The target was a tyrosine specific protein phosphatases domain-containing protein from Chloroflexota.

Target sequence: MEHVYWVWNDLLAGRSGPTRAPWNAQTLYAGGIRAVVSLAQEVNVEDLTAYGILHYRGEFPPLSLFSEGMRKAFIYMALPVWRFIDTQVTAGKPTLVHCFAGQDRTGVILSGYLVTYQGLDPEKAIAQVRAVNPLVMREEGYEATVHLLSPNKLPDPRTLL

Starting nanobody, numbered sequentially along the chain: QVQLVESGGGLVQVGGSLRLSCVVSGSIKRIFAIGWYRQAPGKRREMVADILIKGFIYYAGSVKGRFTISRDNAKKTSYLQMNNVKPEDTGVYYCRLADSRDYWGQGTQVTVSS

This is the structural model for those sequences.
């Protein structure tokens, strides 16, 4: 499977979106992918359910996160995404996360899952994702967003904003 | 095409008040954030106030309690009410709207005189 980078066992991976690097949905399925998280509202993604792949569609804008309010708003939108990922991963379903480039929005979602559900410190989670894709979270505010998270704890949406 | 036009800037005495307006034109389907940023000479642009998704409002610590952001959806206008202004509030104030991309106004100068 081209452009896929695995960040946690054989169960969680990132990738660039199909507009930037076209994929073949049958090849994703044959390679073991059972769930896809599409983060980028600006990327047209085919309906993957026809190929036996569960498909979560998020609507994360492709923006720098240069204010703390924007970083916290990103986390607010990420809460249901992390729950979806954990549901698939604990059911043994390999899950692929992407945005447009597979770097910033994807990097925070992957790192944040490792922090909130797999108990890594933010620094270790970021390092684990960067070990397989060193380009993740280079845009302003994305790395800092992961540092707002605590191991094994989802932020409370009522106190987050 | 989305355009943002700021108005209401000018000279204001320390401790005084000023109200900035930002008129949004064009088609906007979803707003991730709409707010105000400022830039003092020689410094980088900083957030002053944002209205975020679900209507949450976030202020920079330096302006909290003194400034109030609001919007009027019927007029497609965002407002920044600046009360008890200080010399450090001097700068160019930019309106910002974020949906699938960032949009910025051209800025309006605020100068706080002692």
């Amino acid at each position: 499977m081209e452009h896929v980078y695995w960040v946690w066992n054989d169960l969680l991976a990132g990738r660039s979106g199909p507009t930037r690097a076209p994929w073949n949905a049958q090849t994703l399925y044959a390679g073991g992918i059972r769930a896809v998280v599409s983060l980028a509202q600006e990327v047209n993604v085919e309906d993957l359910t026809a190929y036996g792949i569960l498909h979560y569609r998020g609507e994360f804008p492709p923006l720098s996160l240069f204010s703390e309010g924007m970083r916290k708003a990103f986390i607010y939108m990420a809460l249901p995404v992390w729950r979806f990922i954990d549901t698939q991963v604990t059911a043994g379903k390999p899950t692929l996360v992407h945005c447009f480039a597979g770097q910033d929005r994807t990097g925070v979602i992957l790192s944040g899952y490792l922090v909130t559900y797999q108990g890594l410190d933010p620094e270790k989670a970021i390092a684990q994702v960067r070990a397989v894709n060193p380009l993740v979270m280079r845009e302003e505010g994305y790395e800092a967003t992961v540092h707002l998270l605590s191991p094994n704890k989802l932020p409370d949406p009522r106190t987050l904003l | 095409q989305v355009q943002l036009v700021e108005s209401g800037g000018g000279l204001v005495q320390v401790g005084g008040s000023l109200r900035l307006s930002c008129v949004v034109s064009g088609s906007i389907k979803r707003i991730f954030a709409i707010g105000w940023y400022r830039q003092a000479p020689g410094k980088r642009r900083e957030m002053v106030a944002d209205i975020l998704i679900k209507g949450f409002i976030y202020y920079a610590g330096s302006v909290k309690g003194r400034f109030t952001i609001s919007r009027d959806n019927a007029k497609k206008t965002s407002y920044l009410q600046m009360n008890n202004v200080k010399p450090e509030d001097t700068g160019v104030y930019y309106c910002r709207l974020a949906d699938s991309r960032d949009y910025w106004g051209q800025g309006t100068q605020v100068t706080v005189s002692s």

All structures and binding effects here are model predictions, and experiments might show something different.

## Mutant 1: Y58H

The binder's Y58, in CDR2, lay against target E68 and G69. Set against the starting baseline, Y58H was predicted to underperform. The mutant could not be placed reliably on the target, so the reason the smaller, more polar ring did worse was unclear.

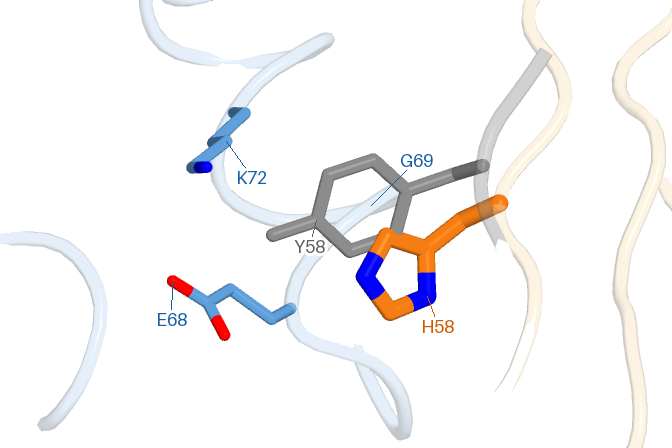
Y58H near target E68, G69 and K72, with the old side chain gray, the new one orange and target residues blue. Throughout, dashed lines are the polar contacts of just the one model drawn; the text goes by what most predictions agree on, which may be fewer bonds.

## Mutant 2: D99A

D99, in the binder's CDR3, only grazed target Q41, P61 and L63. The D99A mutant was predicted to bind more strongly and became the baseline. Alanine grazed the same residues, but binder A98 now met target L63, while binder F32 lost target M70 and binder Y58 lost target E68. Removing a charge may have helped the loop settle beside a nonpolar patch.

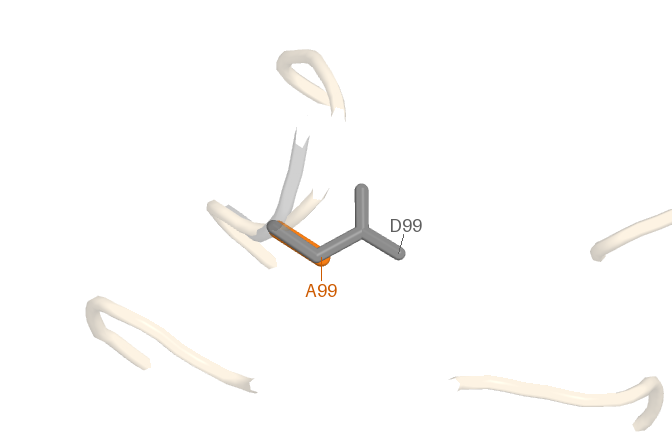
D99A, with no target residue close enough to be drawn.

## Mutant 3: R101L

The binder's R101, in CDR3, brushed target L63. Following R101L, predicted binding was weaker. Leucine made no more of that contact, so the mutation perhaps exposed a greasy side chain for no return.

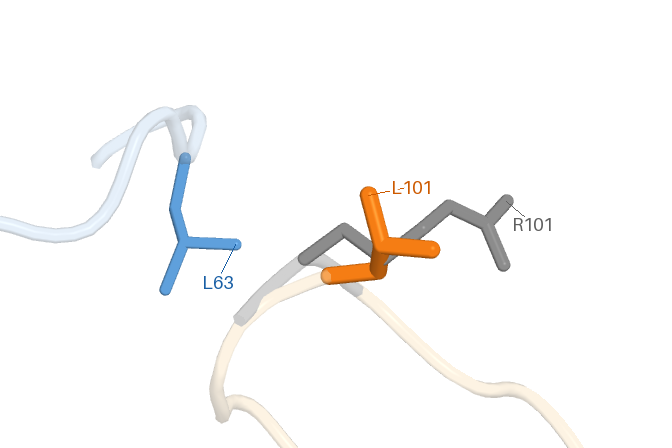
R101L beside target L63.

## Mutant 4: L52I/Y58L/A99Y

In CDR2, binder L52 rested on target G69 and M70, and binder Y58 on G69. In CDR3, A99 skimmed target Q41, P61 and L63. The predicted effect on target engagement was a large reduction. No dependable pose emerged, and the three mutations' effects could not be separated.

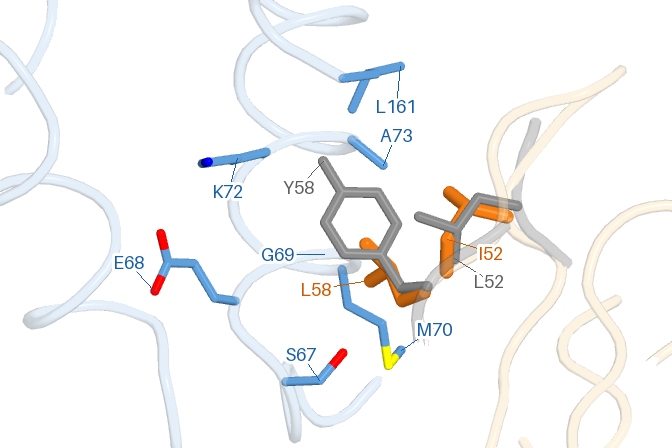
Y58L and L52I laid onto the earlier pose, near target S67 to M70, K72 and A73.

## Mutant 5: D102E

The binder's D102, in CDR3, sat against target L63. D102E was predicted to fall short of the baseline. Glutamate kept both the charge and the contact, so its extra length may have been the cost, though the contacts did not show how.

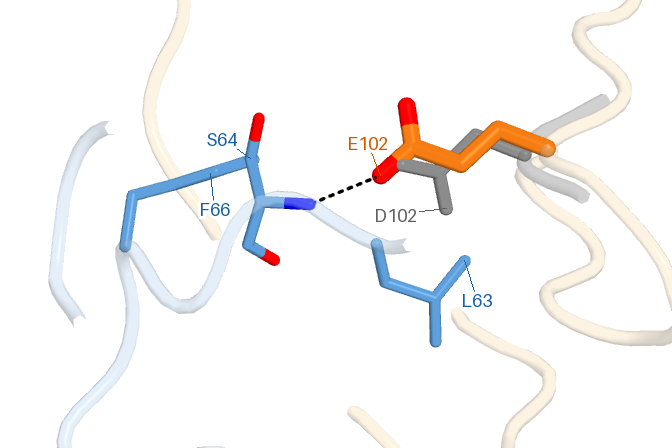
D102E with target L63, S64 and F66.

## Mutant 6: K54A

K54, in the binder's CDR2, leaned on target Y76. The K54A mutant was expected to bind less strongly than the baseline. Alanine made no lasting contact, and binder A98 lost target L63, although binder F32 regained target M70. A methyl group probably could not replace lysine's long chain against the tyrosine.

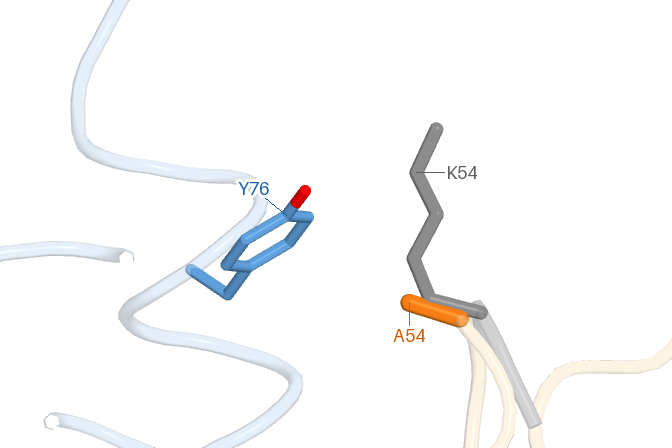
K54A beside target Y76.

## Mutant 7: D102L

Binder D102, which touched target L63, was exchanged for a nonpolar residue of similar shape. Following D102L, modelled binding was far weaker. No pose was trustworthy, but the steeper fall than with glutamate suggested that the acidic group mattered, even beside a target leucine.

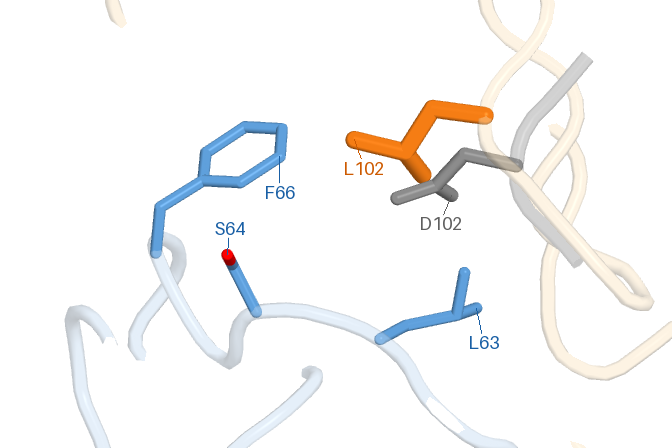
D102L with target L63, S64 and F66.

## Mutant 8: Y58P

In the baseline, binder Y58 covered target G69. With Y58P, computed target engagement was greatly reduced. The mutant had no reliable pose. Proline removes the aromatic ring and a backbone hydrogen-bond donor, so it may have distorted the edge of CDR2.

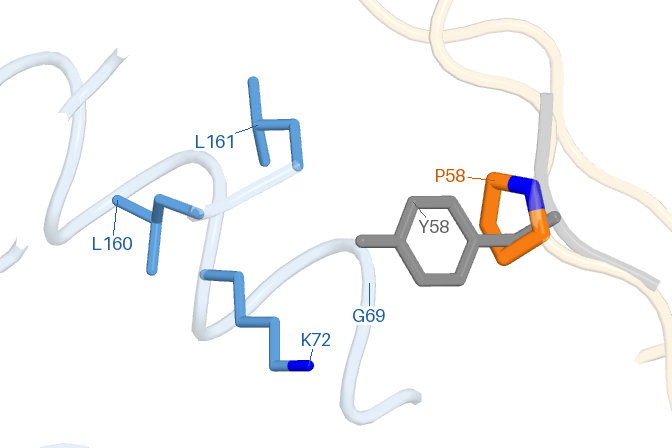
Y58P laid onto the earlier pose, near target G69, K72, L160 and L161.

## Mutant 9: R30Y

The binder's R30, in CDR1, formed a salt bridge with target E59. R30Y underperformed the baseline in the predictions. Tyrosine lay against target Q41 instead, and binder I53 lost target Y76. A neutral ring was probably a poorer partner for the acidic E59 than a flexible, positive arginine.

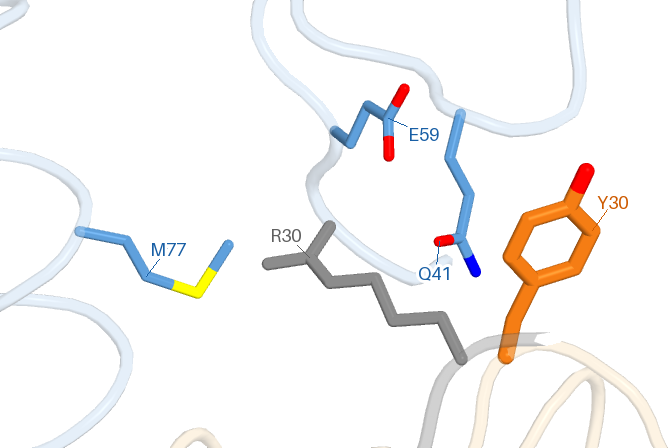
R30Y with target Q41, E59 and M77.

## Mutant 10: R30Y/F32I/D102T

Binder R30 paired with target E59, its CDR1 neighbor F32 touched target P61, L63 and M77, and binder D102 met L63. This mutant was predicted to bind far less strongly than the baseline. It gave no credible pose. R30Y had cost less alone, suggesting that one or both of the other mutations added to the harm.

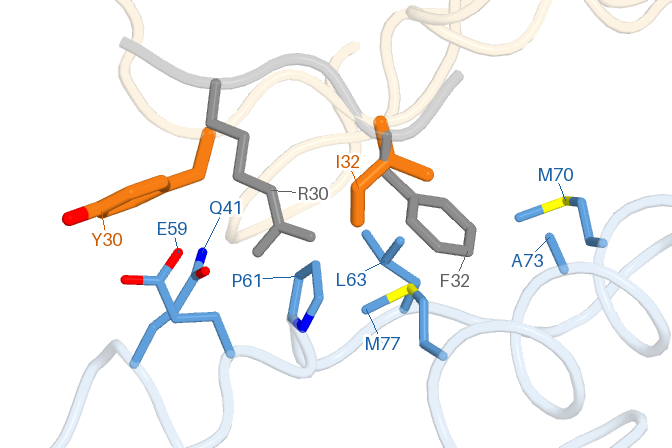
F32I and R30Y laid onto the earlier pose, near target Q41, E59, P61, L63 and M77.

## Mutant 11: F56A

F56, in the binder's CDR2, contacted target L161. Following F56A, predicted binding was about as strong as before, and the baseline kept F56. Alanine had no persistent partner, and binder F32, M47 and I53 lost target M77, S67 and A73, respectively. A new hydrogen bond from binder D102 to target S64 may have offset those losses.

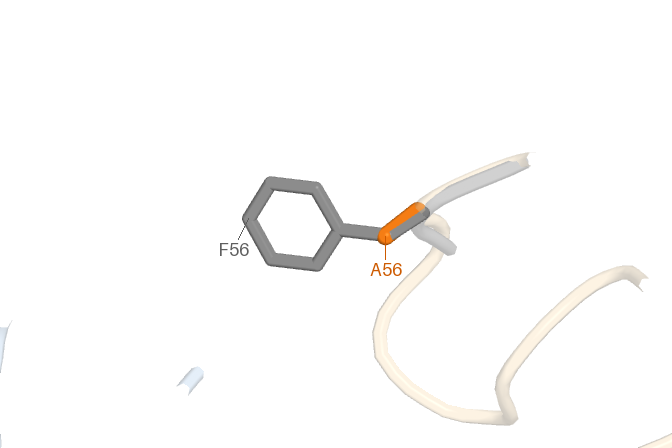
F56A with the old binder laid onto the new pose and no target residue near enough to draw.

## Mutant 12: Y58H

With D99A in place, binder Y58 touched target G69 but no longer E68. The predicted effect of Y58H was improved target engagement, and it joined the baseline. Histidine stayed on G69, while binder D102 gained a hydrogen bond to target S64. The same mutation had hurt the starting design, so its value apparently depended on D99A, perhaps through a shift in how the binder sat.

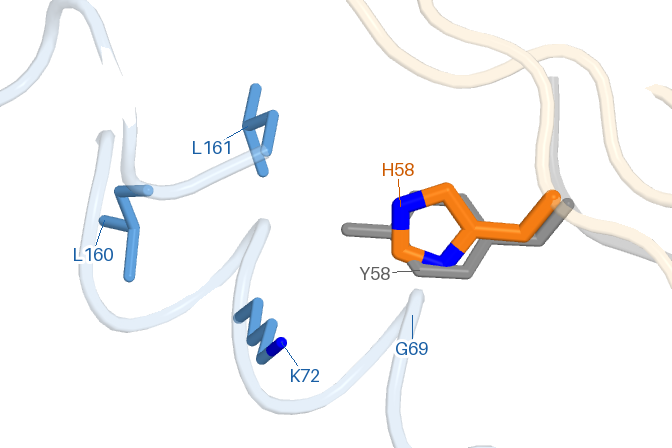
Y58H with target G69, K72, L160 and L161.

## Mutant 13: F32L/F56I/D102M

Binder F32 touched target E59, P61, L63 and M77, and binder F56 met target L161. Binder D102 lay on target L63 and hydrogen-bonded to S64, including its backbone. This set was predicted to underperform the baseline by a wide margin. Its pose was uncertain. Methionine could not reproduce aspartate's hydrogen bonds, a plausible cost, but no mutation was isolated.

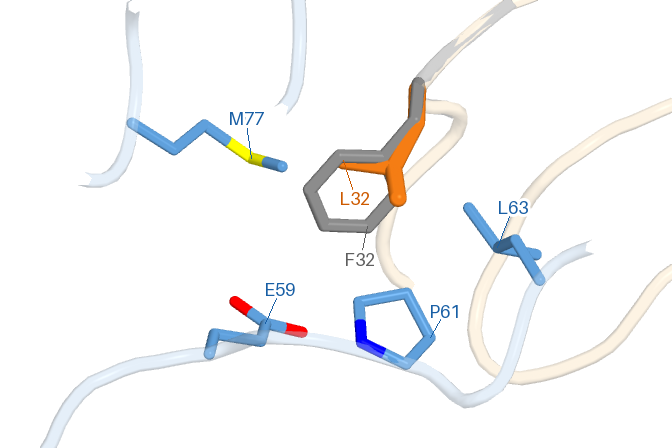
F32L laid onto the earlier pose, near target E59, P61, L63 and M77.

## Mutant 14: F32V/L52Y/K54G

Binder F32 contacted target E59, P61, L63 and M77, while binder L52 and K54 touched target G69 and Y76, respectively. The mutant was predicted to bind more strongly, and all three mutations entered the baseline.

Valine nestled among target P61, L63, M70 and M77, tyrosine spread across target G69, M70 and A73, and glycine scarcely reached Y76. Binder R30 traded its salt bridge for a hydrogen bond to the backbone of target E59 and also met M77. Binder R96 gained target F66, while binder M47 and D50 lost target S67. A smaller residue at 32 may have made room for a larger ring at 52 to cover the target helix, but the credit belonged to the set.

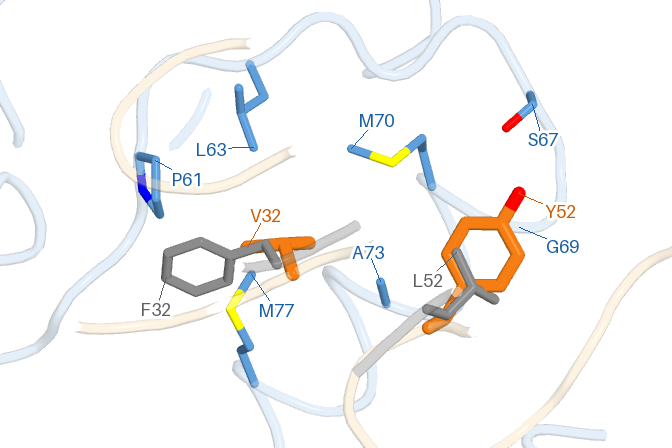
F32V and L52Y with target P61, L63, G69, M70, A73 and M77.

## Mutant 15: I53Y

The binder's I53, in CDR2, fitted against A73, Y76 and M77 on the target helix. Following I53Y, computed binding was much weaker. Tyrosine kept Y76 and M77 but lost A73, and binder V32 lost target M77. The ring was probably too bulky for a spot that suited a compact, branched side chain.

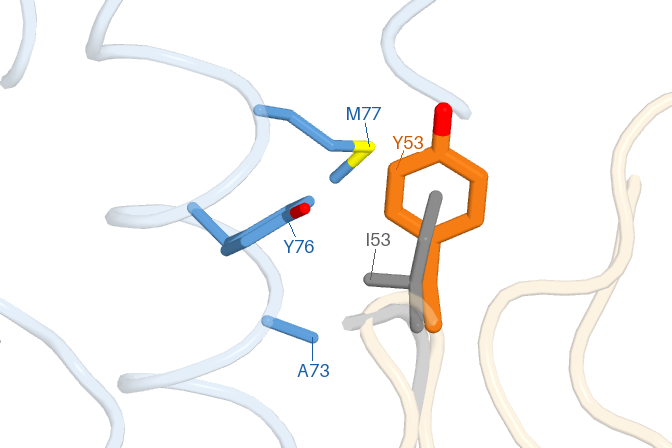
I53Y with target A73, Y76 and M77.

## Mutant 16: Y52H/S100T/D102F

Binder Y52 covered target G69, M70 and A73. In CDR3, S100 grazed target P61 and P62, and binder D102 now only brushed target L63. Predicted engagement fell far below the baseline. Without a reliable pose, the smaller ring at 52 and the lost acid at 102 were only possible causes.

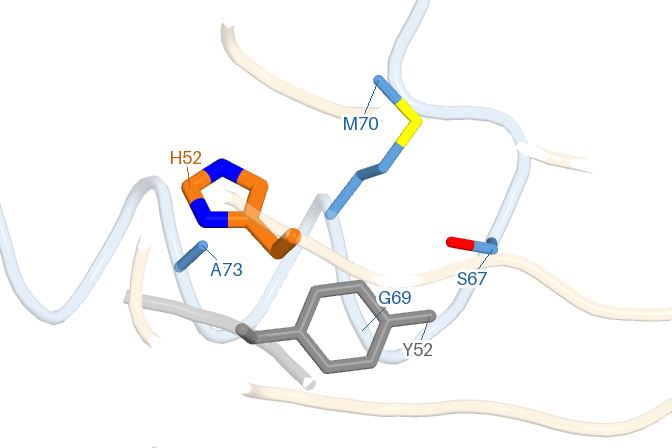
Y52H with target S67, G69, M70 and A73.

## Mutant 17: G54L

Binder G54 made only glancing contact with target Y76. G54L was predicted to trail the baseline badly. No convincing pose was found. The remodelled CDR2 may have needed glycine's backbone freedom, or lacked room for leucine.

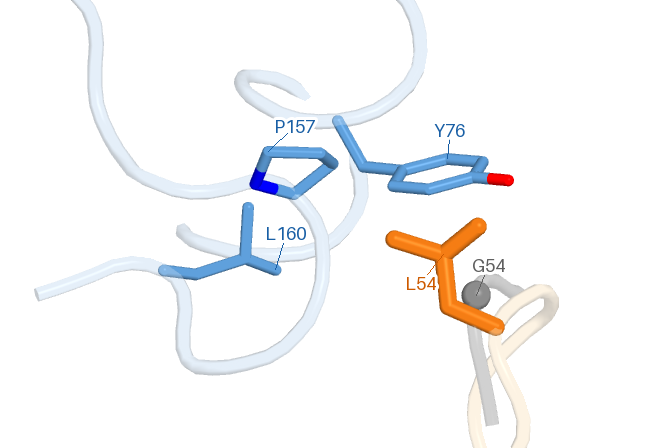
G54L laid onto the earlier pose, near target Y76, P157 and L160.

## Mutant 18: G54N

Binder G54, at the edge of target Y76, was replaced with polar asparagine. This mutant was expected to bind far less strongly than the baseline. It too could not be placed with confidence. Since polar and nonpolar replacements both failed, size or backbone shape seemed likelier causes than polarity.

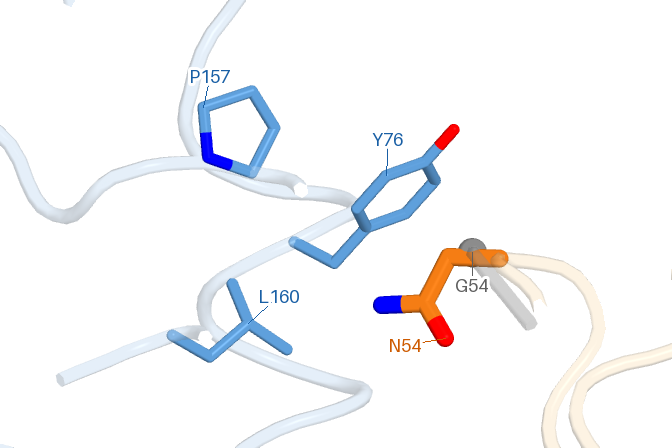
G54N laid onto the earlier pose, near target Y76, P157 and L160.

## What the predictions favored

The best design was mutant 14, carrying F32V/L52Y/K54G/Y58H/D99A. It had a confidently modelled interface and was predicted to bind far better than the starting nanobody.

Final sequence: QVQLVESGGGLVQVGGSLRLSCVVSGSIKRIVAIGWYRQAPGKRREMVADIYIGGFIHYAGSVKGRFTISRDNAKKTSYLQMNNVKPEDTGVYYCRLAASRDYWGQGTQVTVSS

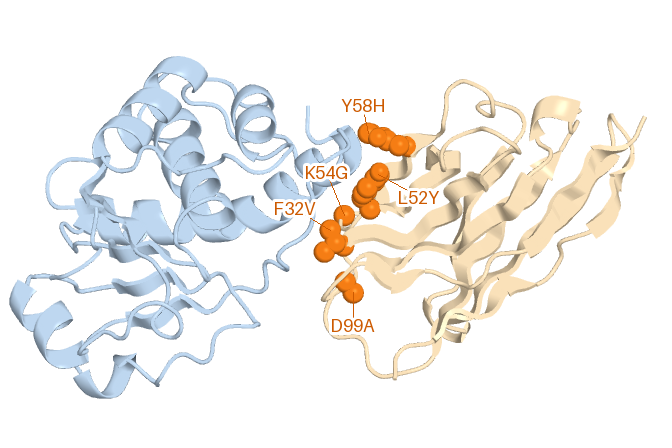
The final complex, with the target pale blue, the binder pale orange and side chains that differ from the start as orange spheres.

The predictions favored a binder that covered the target's largely nonpolar helix face and adjoining loop. At the center were compact hydrophobic residues, with binder V32 on target P61, L63, M70 and M77, and binder I53 on target A73, Y76 and M77. Beside them, the binder's aromatic Y52 spanned target G69, M70 and A73. V32 and Y52 were supported only as a set with G54.

Around that core, the predictions preferred arginine to tyrosine at binder position 30, near target E59, and alanine to aspartate at 99. Histidine at 58 helped only once A99 was present. Binder Y37 and R96 held target F66 but were never varied. Binder F56 ended on target G69, K72 and A73, although alanine had been tolerated there earlier.

The changes to avoid in the binder were a bulky ring at 53, leucine at 101, proline at 58, and leucine or asparagine at 54 once V32 and Y52 were in place. Every mutant that replaced D102 was also predicted to bind more weakly, so even a residue with little contact in the final complex appeared worth keeping.